Designing a minibinder against a lipoate-protein ligase

The target is a lipoate-protein ligase from Candidatus Woesearchaeota, or possibly one domain of it.

Target sequence: MMLKSIYKPDGGKLVRIEVDLLDNSINQIKICGDFFLHPEDGLEMIEANLVGIRMMERDIRMSIKQTVETKRLTLFGITPKDIAKAVMMAR

Starting binder sequence: IYDIAVEILRKLRDQPHGAEVLRFFQNVRDGKLSKDEAKAEAKRLLPLARAQAEKNGETIITPHPGPAVIMVHLLDWFIGELDAQ

Backbone model:
Amino acid sequence: MMLKSIYKPDGGKLVRIEVDLLDNSINQIKICGDFFLHPEDGLEMIEANLVGIRMMERDIRMSIKQTVETKRLTLFGITPKDIAKAVMMAR
Amino acid sequence: IYDIAVEILRKLRDQPHGAEVLRFFQNVRDGKLSKDEAKAEAKRLLPLARAQAEKNGETIITPHPGPAVIMVHLLDWFIGELDAQ
Repeated sequence: MMLKSIYKPDGGKLVRIEVDLLDNSINQIKICGDFFLHPEDGLEMIEANLVGIRMMERDIRMSIKQTVETKRLTLFGITPKDIAKAVMMAR
Repeated sequence: IYDIAVEILRKLRDQPHGAEVLRFFQNVRDGKLSKDEAKAEAKRLLPLARAQAEKNGETIITPHPGPAVIMVHLLDWFIGELDAQ
């Protein structure tokens, strides 16, 4: 069952989340919005690295931050914190 | 971050409005526009990119934006950066 959220941080871009949980961990996740990141494969890398992460804001934010750093992603109009908040709102 | 935006836009220079949007971000990167000039030009270009995205049938909220939507995102991001200053 896919949980869903839409979050627009103050002064930021809209983030839409669809997430499926297994034992309080992310089983599947789709992230989109009117933000942009480069390289364009980066969003799929973030999604892939979130699978298995506990449904906890800090764990999600740290996973996204690590992916951004290790894969050298550039985010336009959105932060790992914004995305993590959007994911938590789907609960 | 402006160097990366320019690199992205170089790949889009042959798209409708692509050369103009590329030139704009090059001028921003190179410090050739005042804050007011840059804001005015971005606000002029943004609706052109939005109209082109609509003509192309491109979806704005997508993990894989098409060329016109990429221009929309970058211009809209730039305007937001100026408003935050």

All structures and outcomes here are computed, so each verdict comes from a prediction and never from a laboratory measurement.

The binder's Ile61 lies in a loop, against the target's Gly33. Does changing Ile61 to Pro raise, lower or preserve predicted binding?

Result: It preserves it, and the parent, meaning the best design so far, is kept. Proline still rests on Gly33. Elsewhere, the binder's Leu74 gains contact with target Phe36 while its Ile4 leaves target His38. A compact nonpolar ring seems an adequate replacement in this loop.

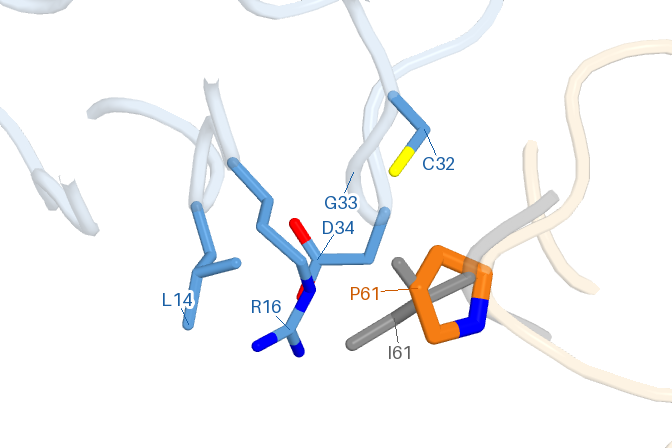
Ile61 to Pro near target Gly33 and Asp34, with the old side chain in gray, the new one in orange and target residues in blue. The close-ups each come from a single predicted structure, whose polar contacts are dashed; the discussion ignores those that don't recur across predictions.

In the binder's first helix, Ile4 packs against target His38 and Thr74, while loop residue Thr62 only grazes target Cys32 and Gly33. Would Ile4 to Val together with Thr62 to Trp weaken or strengthen the modelled grip?

Result: Neither, and the parent stays. Val4 touches target Thr74 and Phe76. Trp62 forms a backbone hydrogen bond with Gly33 and spreads over target Phe35, Phe36, Leu37, Glu40 and Leu43. The added contact brings no net gain, though the substitutions could be offsetting each other.

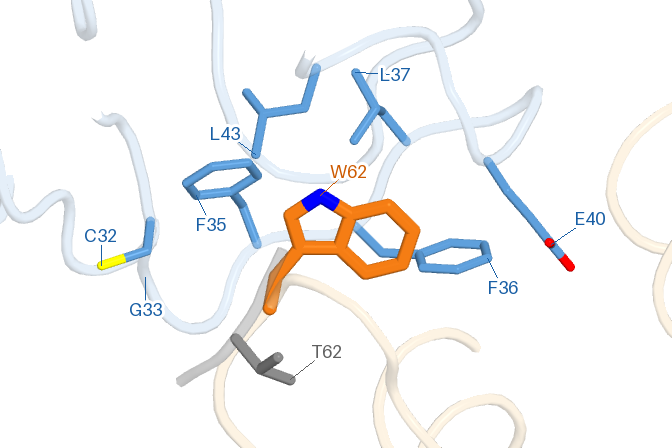
Thr62 to Trp, with target Gly33, Phe35, Phe36, Leu37, Glu40 and Leu43.

The binder's loop residue Pro63 brushes target Ile31, Cys32, Glu40 and Leu43, and Asp76 in its fourth helix forms a salt bridge with target Lys13. How do Pro63 to Arg and Asp76 to Glu together alter the predicted interaction?

Result: They enhance it, and this candidate becomes the parent. Arg63 forms salt bridges with target Glu44 and Glu47, hydrogen-bonds to the Ile31 backbone and packs against Cys32 and Leu43. Glu76 keeps the bridge to Lys13, and the binder's Thr62 gains a backbone hydrogen bond with target Gly33. A positive charge beside an acidic helix is a plausible source of the gain, but neither substitution is tested alone.

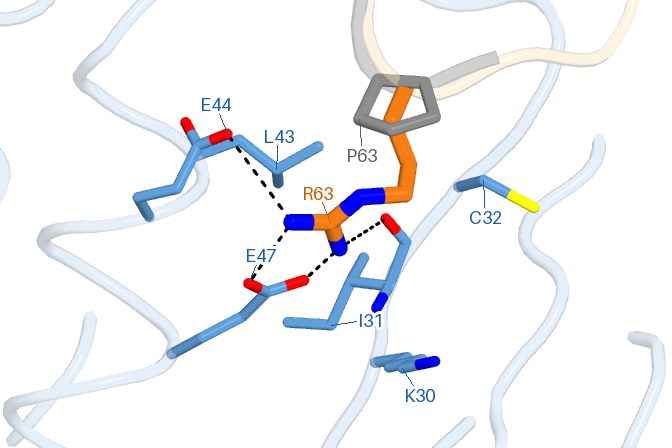
Pro63 to Arg, with target Ile31, Cys32, Leu43, Glu44 and Glu47.

Ala5 in the binder's first helix just reaches target Phe76, and Leu74 in its fourth helix packs against the same ring. Before Ala5 to Glu with Leu74 to Ala goes on an order sheet, is the pair expected to hurt binding?

Result: Yes, predicted binding suffers badly, and both are discarded. The model finds no reliable placement for the binder, so there are no new contacts to read. Putting a charge near an aromatic patch and removing nonpolar bulk could each be harmful, and their effects cannot be separated.

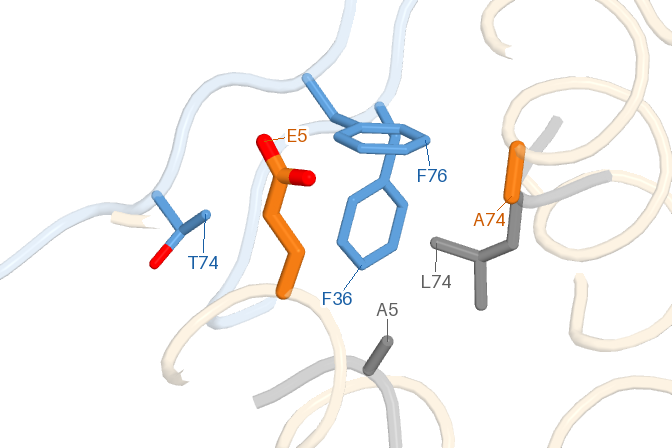
Leu74 to Ala and Ala5 to Glu, with target Phe36, Thr74 and Phe76.

The binder's helical Glu76 pairs with target Lys13. Does Glu76 to Pro raise, lower or preserve computed binding?

Result: It lowers it, so glutamate stays. Pro76 makes no lasting contact with the target, although the binder's Ile60 now touches target Asp34. Proline removes the salt bridge and lacks the backbone NH that a helix needs, and either may contribute.

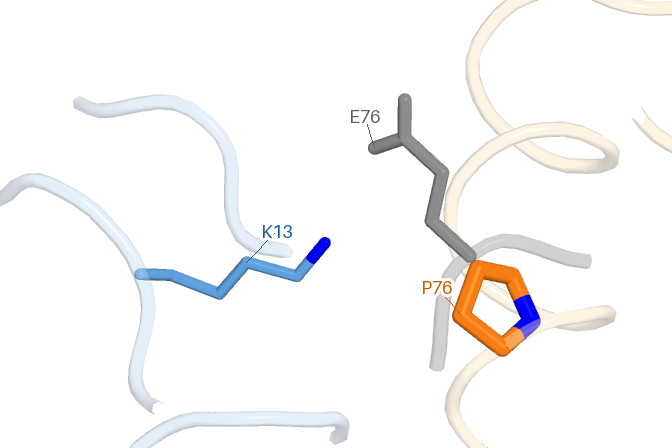
Glu76 to Pro, with target Lys13.

In the parent's loop, Thr62 hydrogen-bonds to target Gly33, backbone to backbone. Would Thr62 to Ile weaken or strengthen the predicted grip?

Result: It weakens it and is dropped. Ile62 merely skims target Cys32 and Gly33, the hydrogen bond is gone, and the binder's Arg63 loses contact with Cys32. Since that bond involves no side-chain atoms, isoleucine probably acts by shifting the loop.

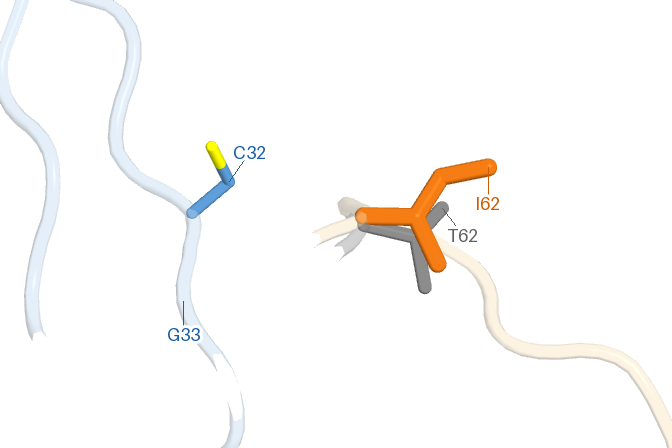
Thr62 to Ile, with target Cys32 and Gly33.

The binder's Arg63 reaches from its loop to target Glu44 and Glu47, and also contacts Cys32, Leu43 and the Ile31 backbone. How does Arg63 to Lys alter the modelled interaction?

Result: It leaves it essentially unaltered, and the parent keeps arginine. Lys63 retains the salt bridge with Glu47 and lies against Leu43 and Glu44, without the backbone hydrogen bond. This suggests that a long, positively charged side chain matters more than arginine's particular contacts.

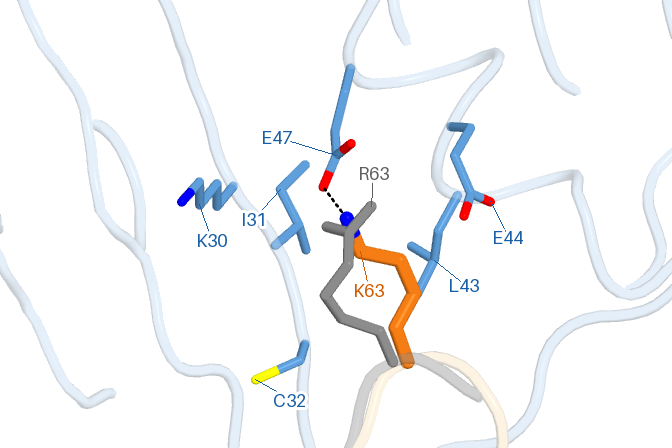
Arg63 to Lys, with target Ile31, Leu43, Glu44 and Glu47.

Trp77, in the binder's fourth helix, rests on target Phe76. Would Trp77 to Tyr hurt predicted binding?

Result: No, it is about neutral, and the parent stands. Tyr77 covers the same residue, while the binder's Ile60 and Leu74 pick up target Asp34 and Phe36, respectively. Either aromatic side chain appears to serve here.

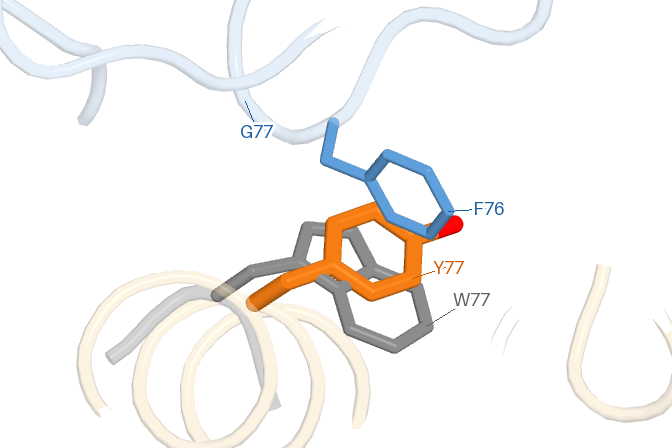
Trp77 to Tyr, with target Phe76 and Gly77.

The parent still has Thr62 in its loop, with the backbone hydrogen bond to target Gly33. Does Thr62 to Ser raise, lower or preserve predicted binding?

Result: It preserves it, and threonine remains. Like isoleucine, serine loses the hydrogen bond and the contact between the binder's Arg63 and target Cys32. Those losses therefore cannot by themselves explain the isoleucine penalty, and the contacts leave the difference unresolved.

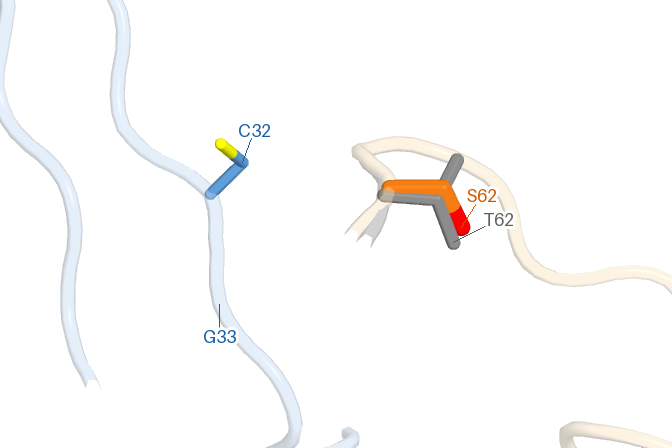
Thr62 to Ser, with target Cys32 and Gly33.

His73, in the binder's fourth helix, lies against target Asp34, Phe35 and Phe36 and hydrogen-bonds to the Asp34 backbone. Would His73 to Phe weaken or strengthen the computed grip?

Result: Neither, so histidine is kept. Phe73 packs against the same residues without the hydrogen bond. A flat ring on this stretch of the target may be enough.

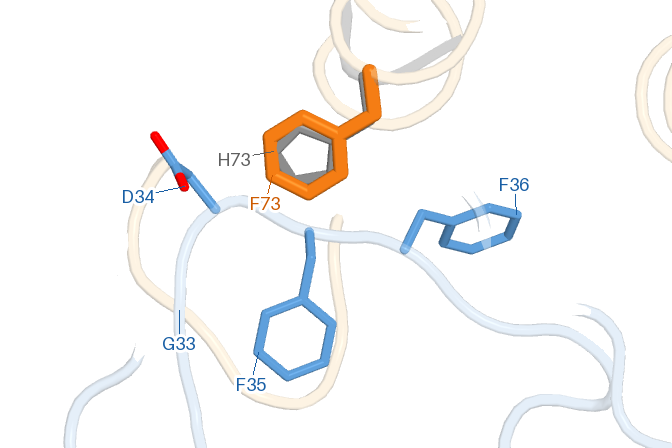
His73 to Phe, with target Asp34, Phe35 and Phe36.

The binder's helical Ala5 lightly touches target Phe76, and its loop residue Pro65 sits on target Phe36. How do Ala5 to Pro and Pro65 to Arg together alter the predicted interaction?

Result: They diminish it greatly and are discarded. No trustworthy complex emerges. Proline could distort the first helix, while arginine replaces a rigid nonpolar contact with a flexible charged side chain. Either or both may be responsible.

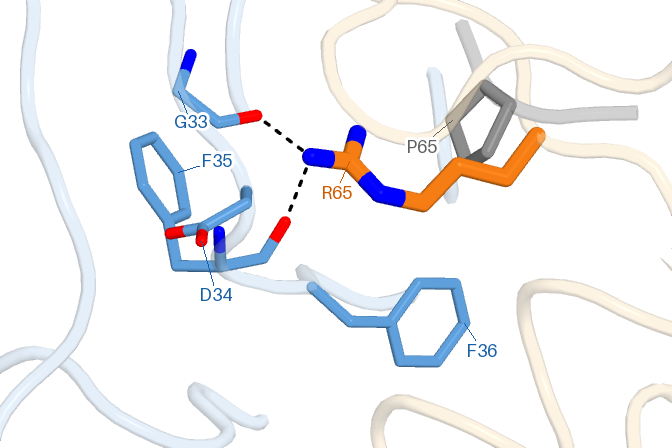
Pro65 to Arg, with target Gly33, Asp34, Phe35 and Phe36.

Arg23, in the binder's second helix, has no consistent contact with the target. Before ordering Arg23 to Gln, should one expect binding to suffer?

Result: No, the prediction is essentially unchanged, as is the parent. Gln23 also stays clear of the target, which probably explains why removing the charge matters so little.

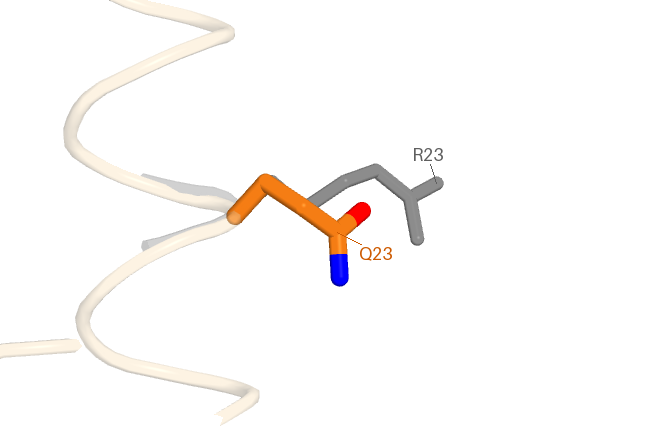
Arg23 to Gln, with no target residue near enough to be drawn.

Ile8, in the binder's first helix, packs against target Phe36, His38 and Phe76. Does Ile8 to Val raise, lower or preserve modelled binding?

Result: It raises it, and this candidate is the new parent. Val8 keeps Phe36 and His38 but gives up Phe76, which the binder's Ala5 now packs against. The binder's His73 trades its Phe36 contact for hydrogen bonds involving target Lys13 and the Phe35 backbone, while Arg63 loses its bond to target Ile31. Removing a methyl group may let the helices settle more comfortably on the target.

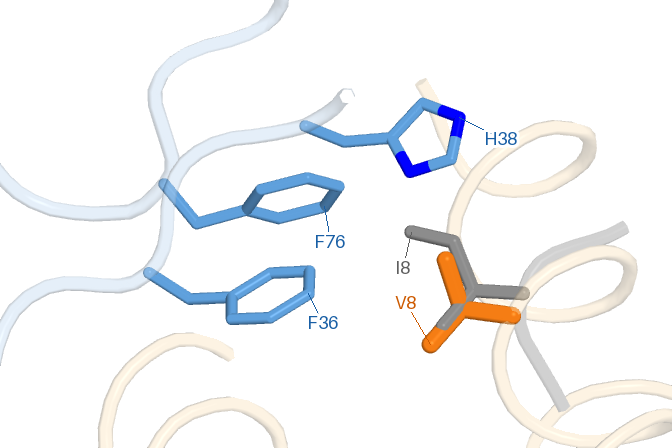
Ile8 to Val, with target Phe36, His38 and Phe76.

In this parent, the binder's loop residue Ile61 touches target Leu14 and Gly33. Would Ile61 to Tyr weaken or strengthen the predicted grip?

Result: It weakens it, so isoleucine stays. Tyr61 keeps those contacts and adds target Asp34, but the binder's His73 returns to target Phe36 and loses its new bonds to Lys13 and Phe35. Since compact proline was tolerated in the starting design, the large ring may be nudging the binder out of position.

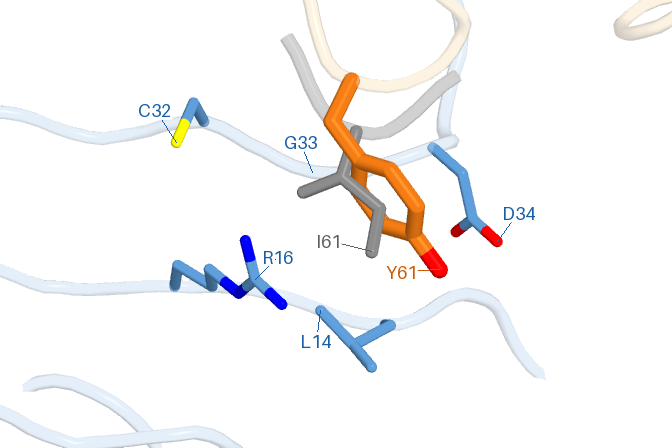
Ile61 to Tyr, with target Leu14, Gly33 and Asp34.

Ile1, at the binder's N-terminus, contacts target Thr74 and Phe76, and its helical Leu74 contacts target Phe36 and Phe76. How do Ile1 to Tyr and Leu74 to Tyr together alter the computed interaction?

Result: They diminish it sharply, and neither is kept. Both tyrosines retain the old contacts, and Tyr1 adds a hydrogen bond to the backbone of target Leu75. The binder's His73 and Trp77 gain Phe36, but Ala5, Val8 and Ile61 lose target Phe76, Phe36 and Leu14, respectively. The extra bulk may wedge the surfaces apart, though neither tyrosine can be singled out.

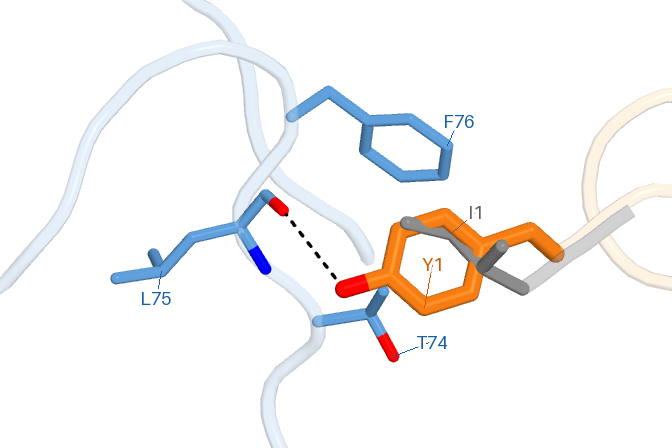
Ile1 to Tyr, with target Thr74, Leu75 and Phe76.

Val69, in the binder's fourth helix, makes no stable contact with the target. Would Val69 to Lys hurt predicted binding?

Result: No, it helps greatly, and this candidate becomes the parent. Lys69 forms a salt bridge with target Asp34, and the binder's Glu76 no longer sits close to that like charge. The binder's Ile60 and Ile61 gain target Asp34 and Arg16, respectively, and Arg63 recovers its bond to Ile31, while His73 gives up a backbone bond to Lys13. Lysine probably succeeds by giving Asp34 an oppositely charged partner that valine cannot supply.

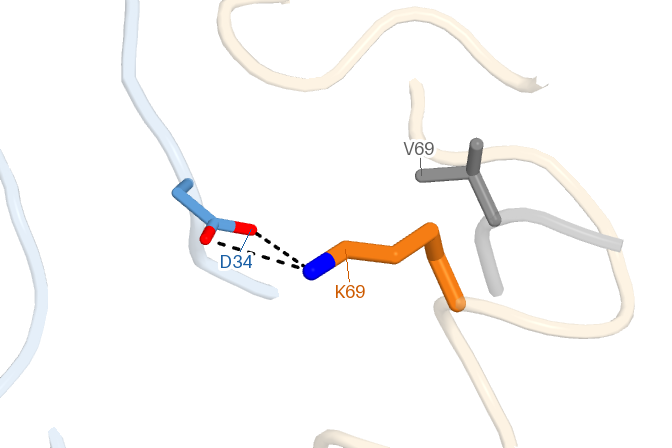
Val69 to Lys, with target Asp34.

With Lys69 in place, the binder's helical Glu76 still pairs with target Lys13. Does Glu76 to Pro raise, lower or preserve predicted binding in this parent?

Result: It lowers it steeply and is discarded again. The salt bridge disappears, and the binder's Ile1 and Ile4 both leave target Phe76. The Lys69 substitution does not compensate, and the distant losses suggest that proline may disturb how the helices sit.

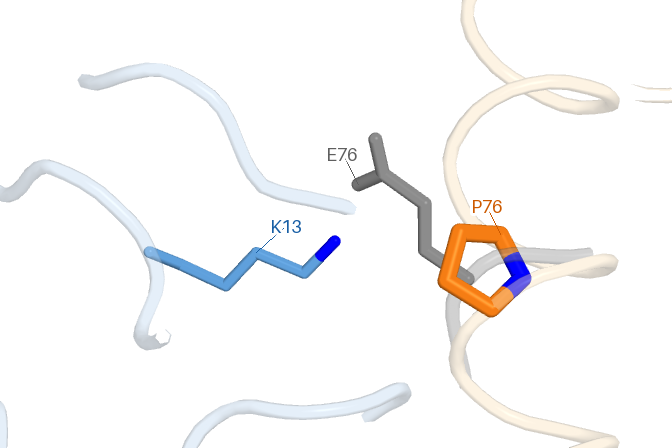
Glu76 to Pro, with target Lys13.

Of two binder loop residues, Gln15 has no regular contact with the target and Ile60 rests against target Asp34. Would Gln15 to Arg with Ile60 to Leu weaken or strengthen the modelled grip?

Result: They weaken it considerably, and the parent is retained. Neither new side chain holds a contact. The binder's Ile61 leaves target Arg16, and the hydrogen bonds from its Thr62 and His73 to target Gly33 and Lys13 are lost. The losses cluster near position 60, but this candidate alone cannot assign the cause.

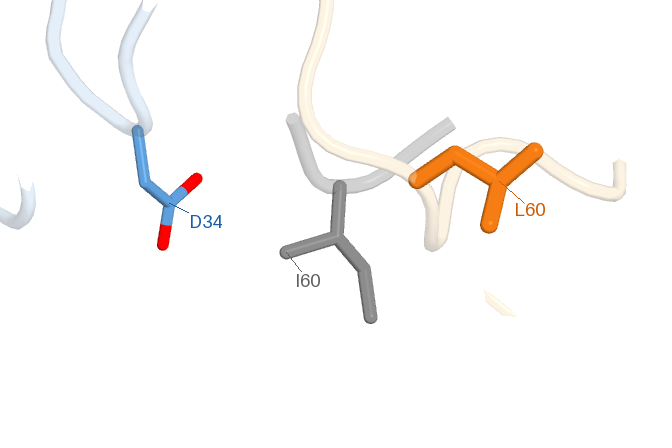
Ile60 to Leu, with target Asp34.

The parent's loop residue Ile60 remains against target Asp34. How does Ile60 to Leu on its own alter the predicted interaction?

Result: It diminishes it greatly, so isoleucine stays, and Arg15 is not needed to explain the previous outcome. Leu60 again loses Asp34. The binder's Ile61 exchanges target Arg16 for Cys32, Thr62 loses its bond to Gly33, and Pro65 leaves Phe36. Leucine matches isoleucine in size but branches farther from the backbone, so isoleucine's shape probably helps hold this loop in place.

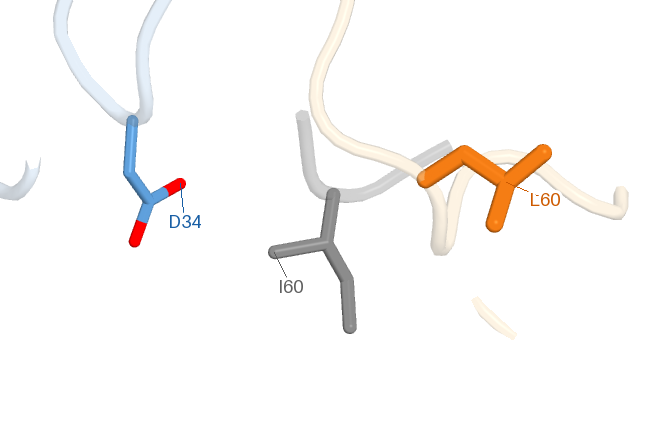
Ile60 to Leu, with target Asp34.

The best design overall carries Ile8 to Val, Pro63 to Arg, Val69 to Lys and Asp76 to Glu. It is predicted to bind far better than the starting design, with a confidently modelled interface.

Final binder sequence: IYDIAVEVLRKLRDQPHGAEVLRFFQNVRDGKLSKDEAKAEAKRLLPLARAQAEKNGETIITRHPGPAKIMVHLLEWFIGELDAQ

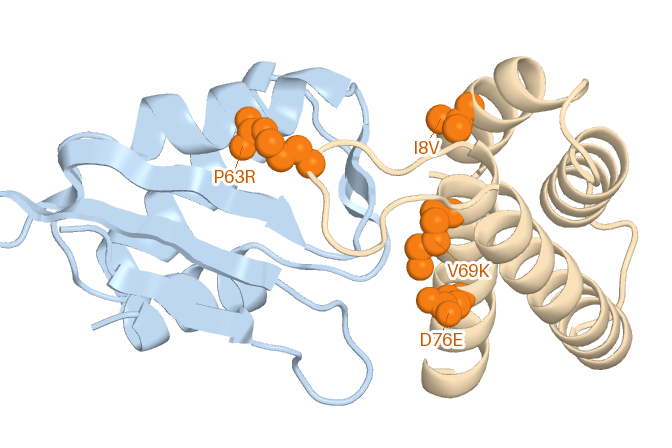
The whole final complex, with the target in pale blue, the binder in pale orange and the side chains that differ from the start as orange spheres.

The predictions favor a closely fitted nonpolar surface over target Phe36, His38, Thr74 and Phe76, supplied by the binder's Ile1, Ile4, Val8, Pro65, Ile70, Leu74 and Trp77. Valine is preferred to isoleucine at binder position 8, and the aromatic alternatives tried at 73 and 77 do about as well as the originals. Around that surface, the predictions favor complementary charges on the binder: lysine at 69 for target Asp34, arginine or lysine at 63 for the helix bearing Glu44 and Glu47, and an acidic residue at 76 for Lys13. The binder loop along target Gly33 and Asp34 fares best with isoleucine at 60 and a compact residue at 61, with threonine or serine acceptable at 62.

The substitutions to avoid, by these predictions, are leucine at 60, tyrosine at 61, isoleucine at 62 and proline at 76. The pairs Glu5 with Ala74, Pro5 with Arg65, and Tyr1 with Tyr74 are also strongly disfavored, although the share of each member is unknown.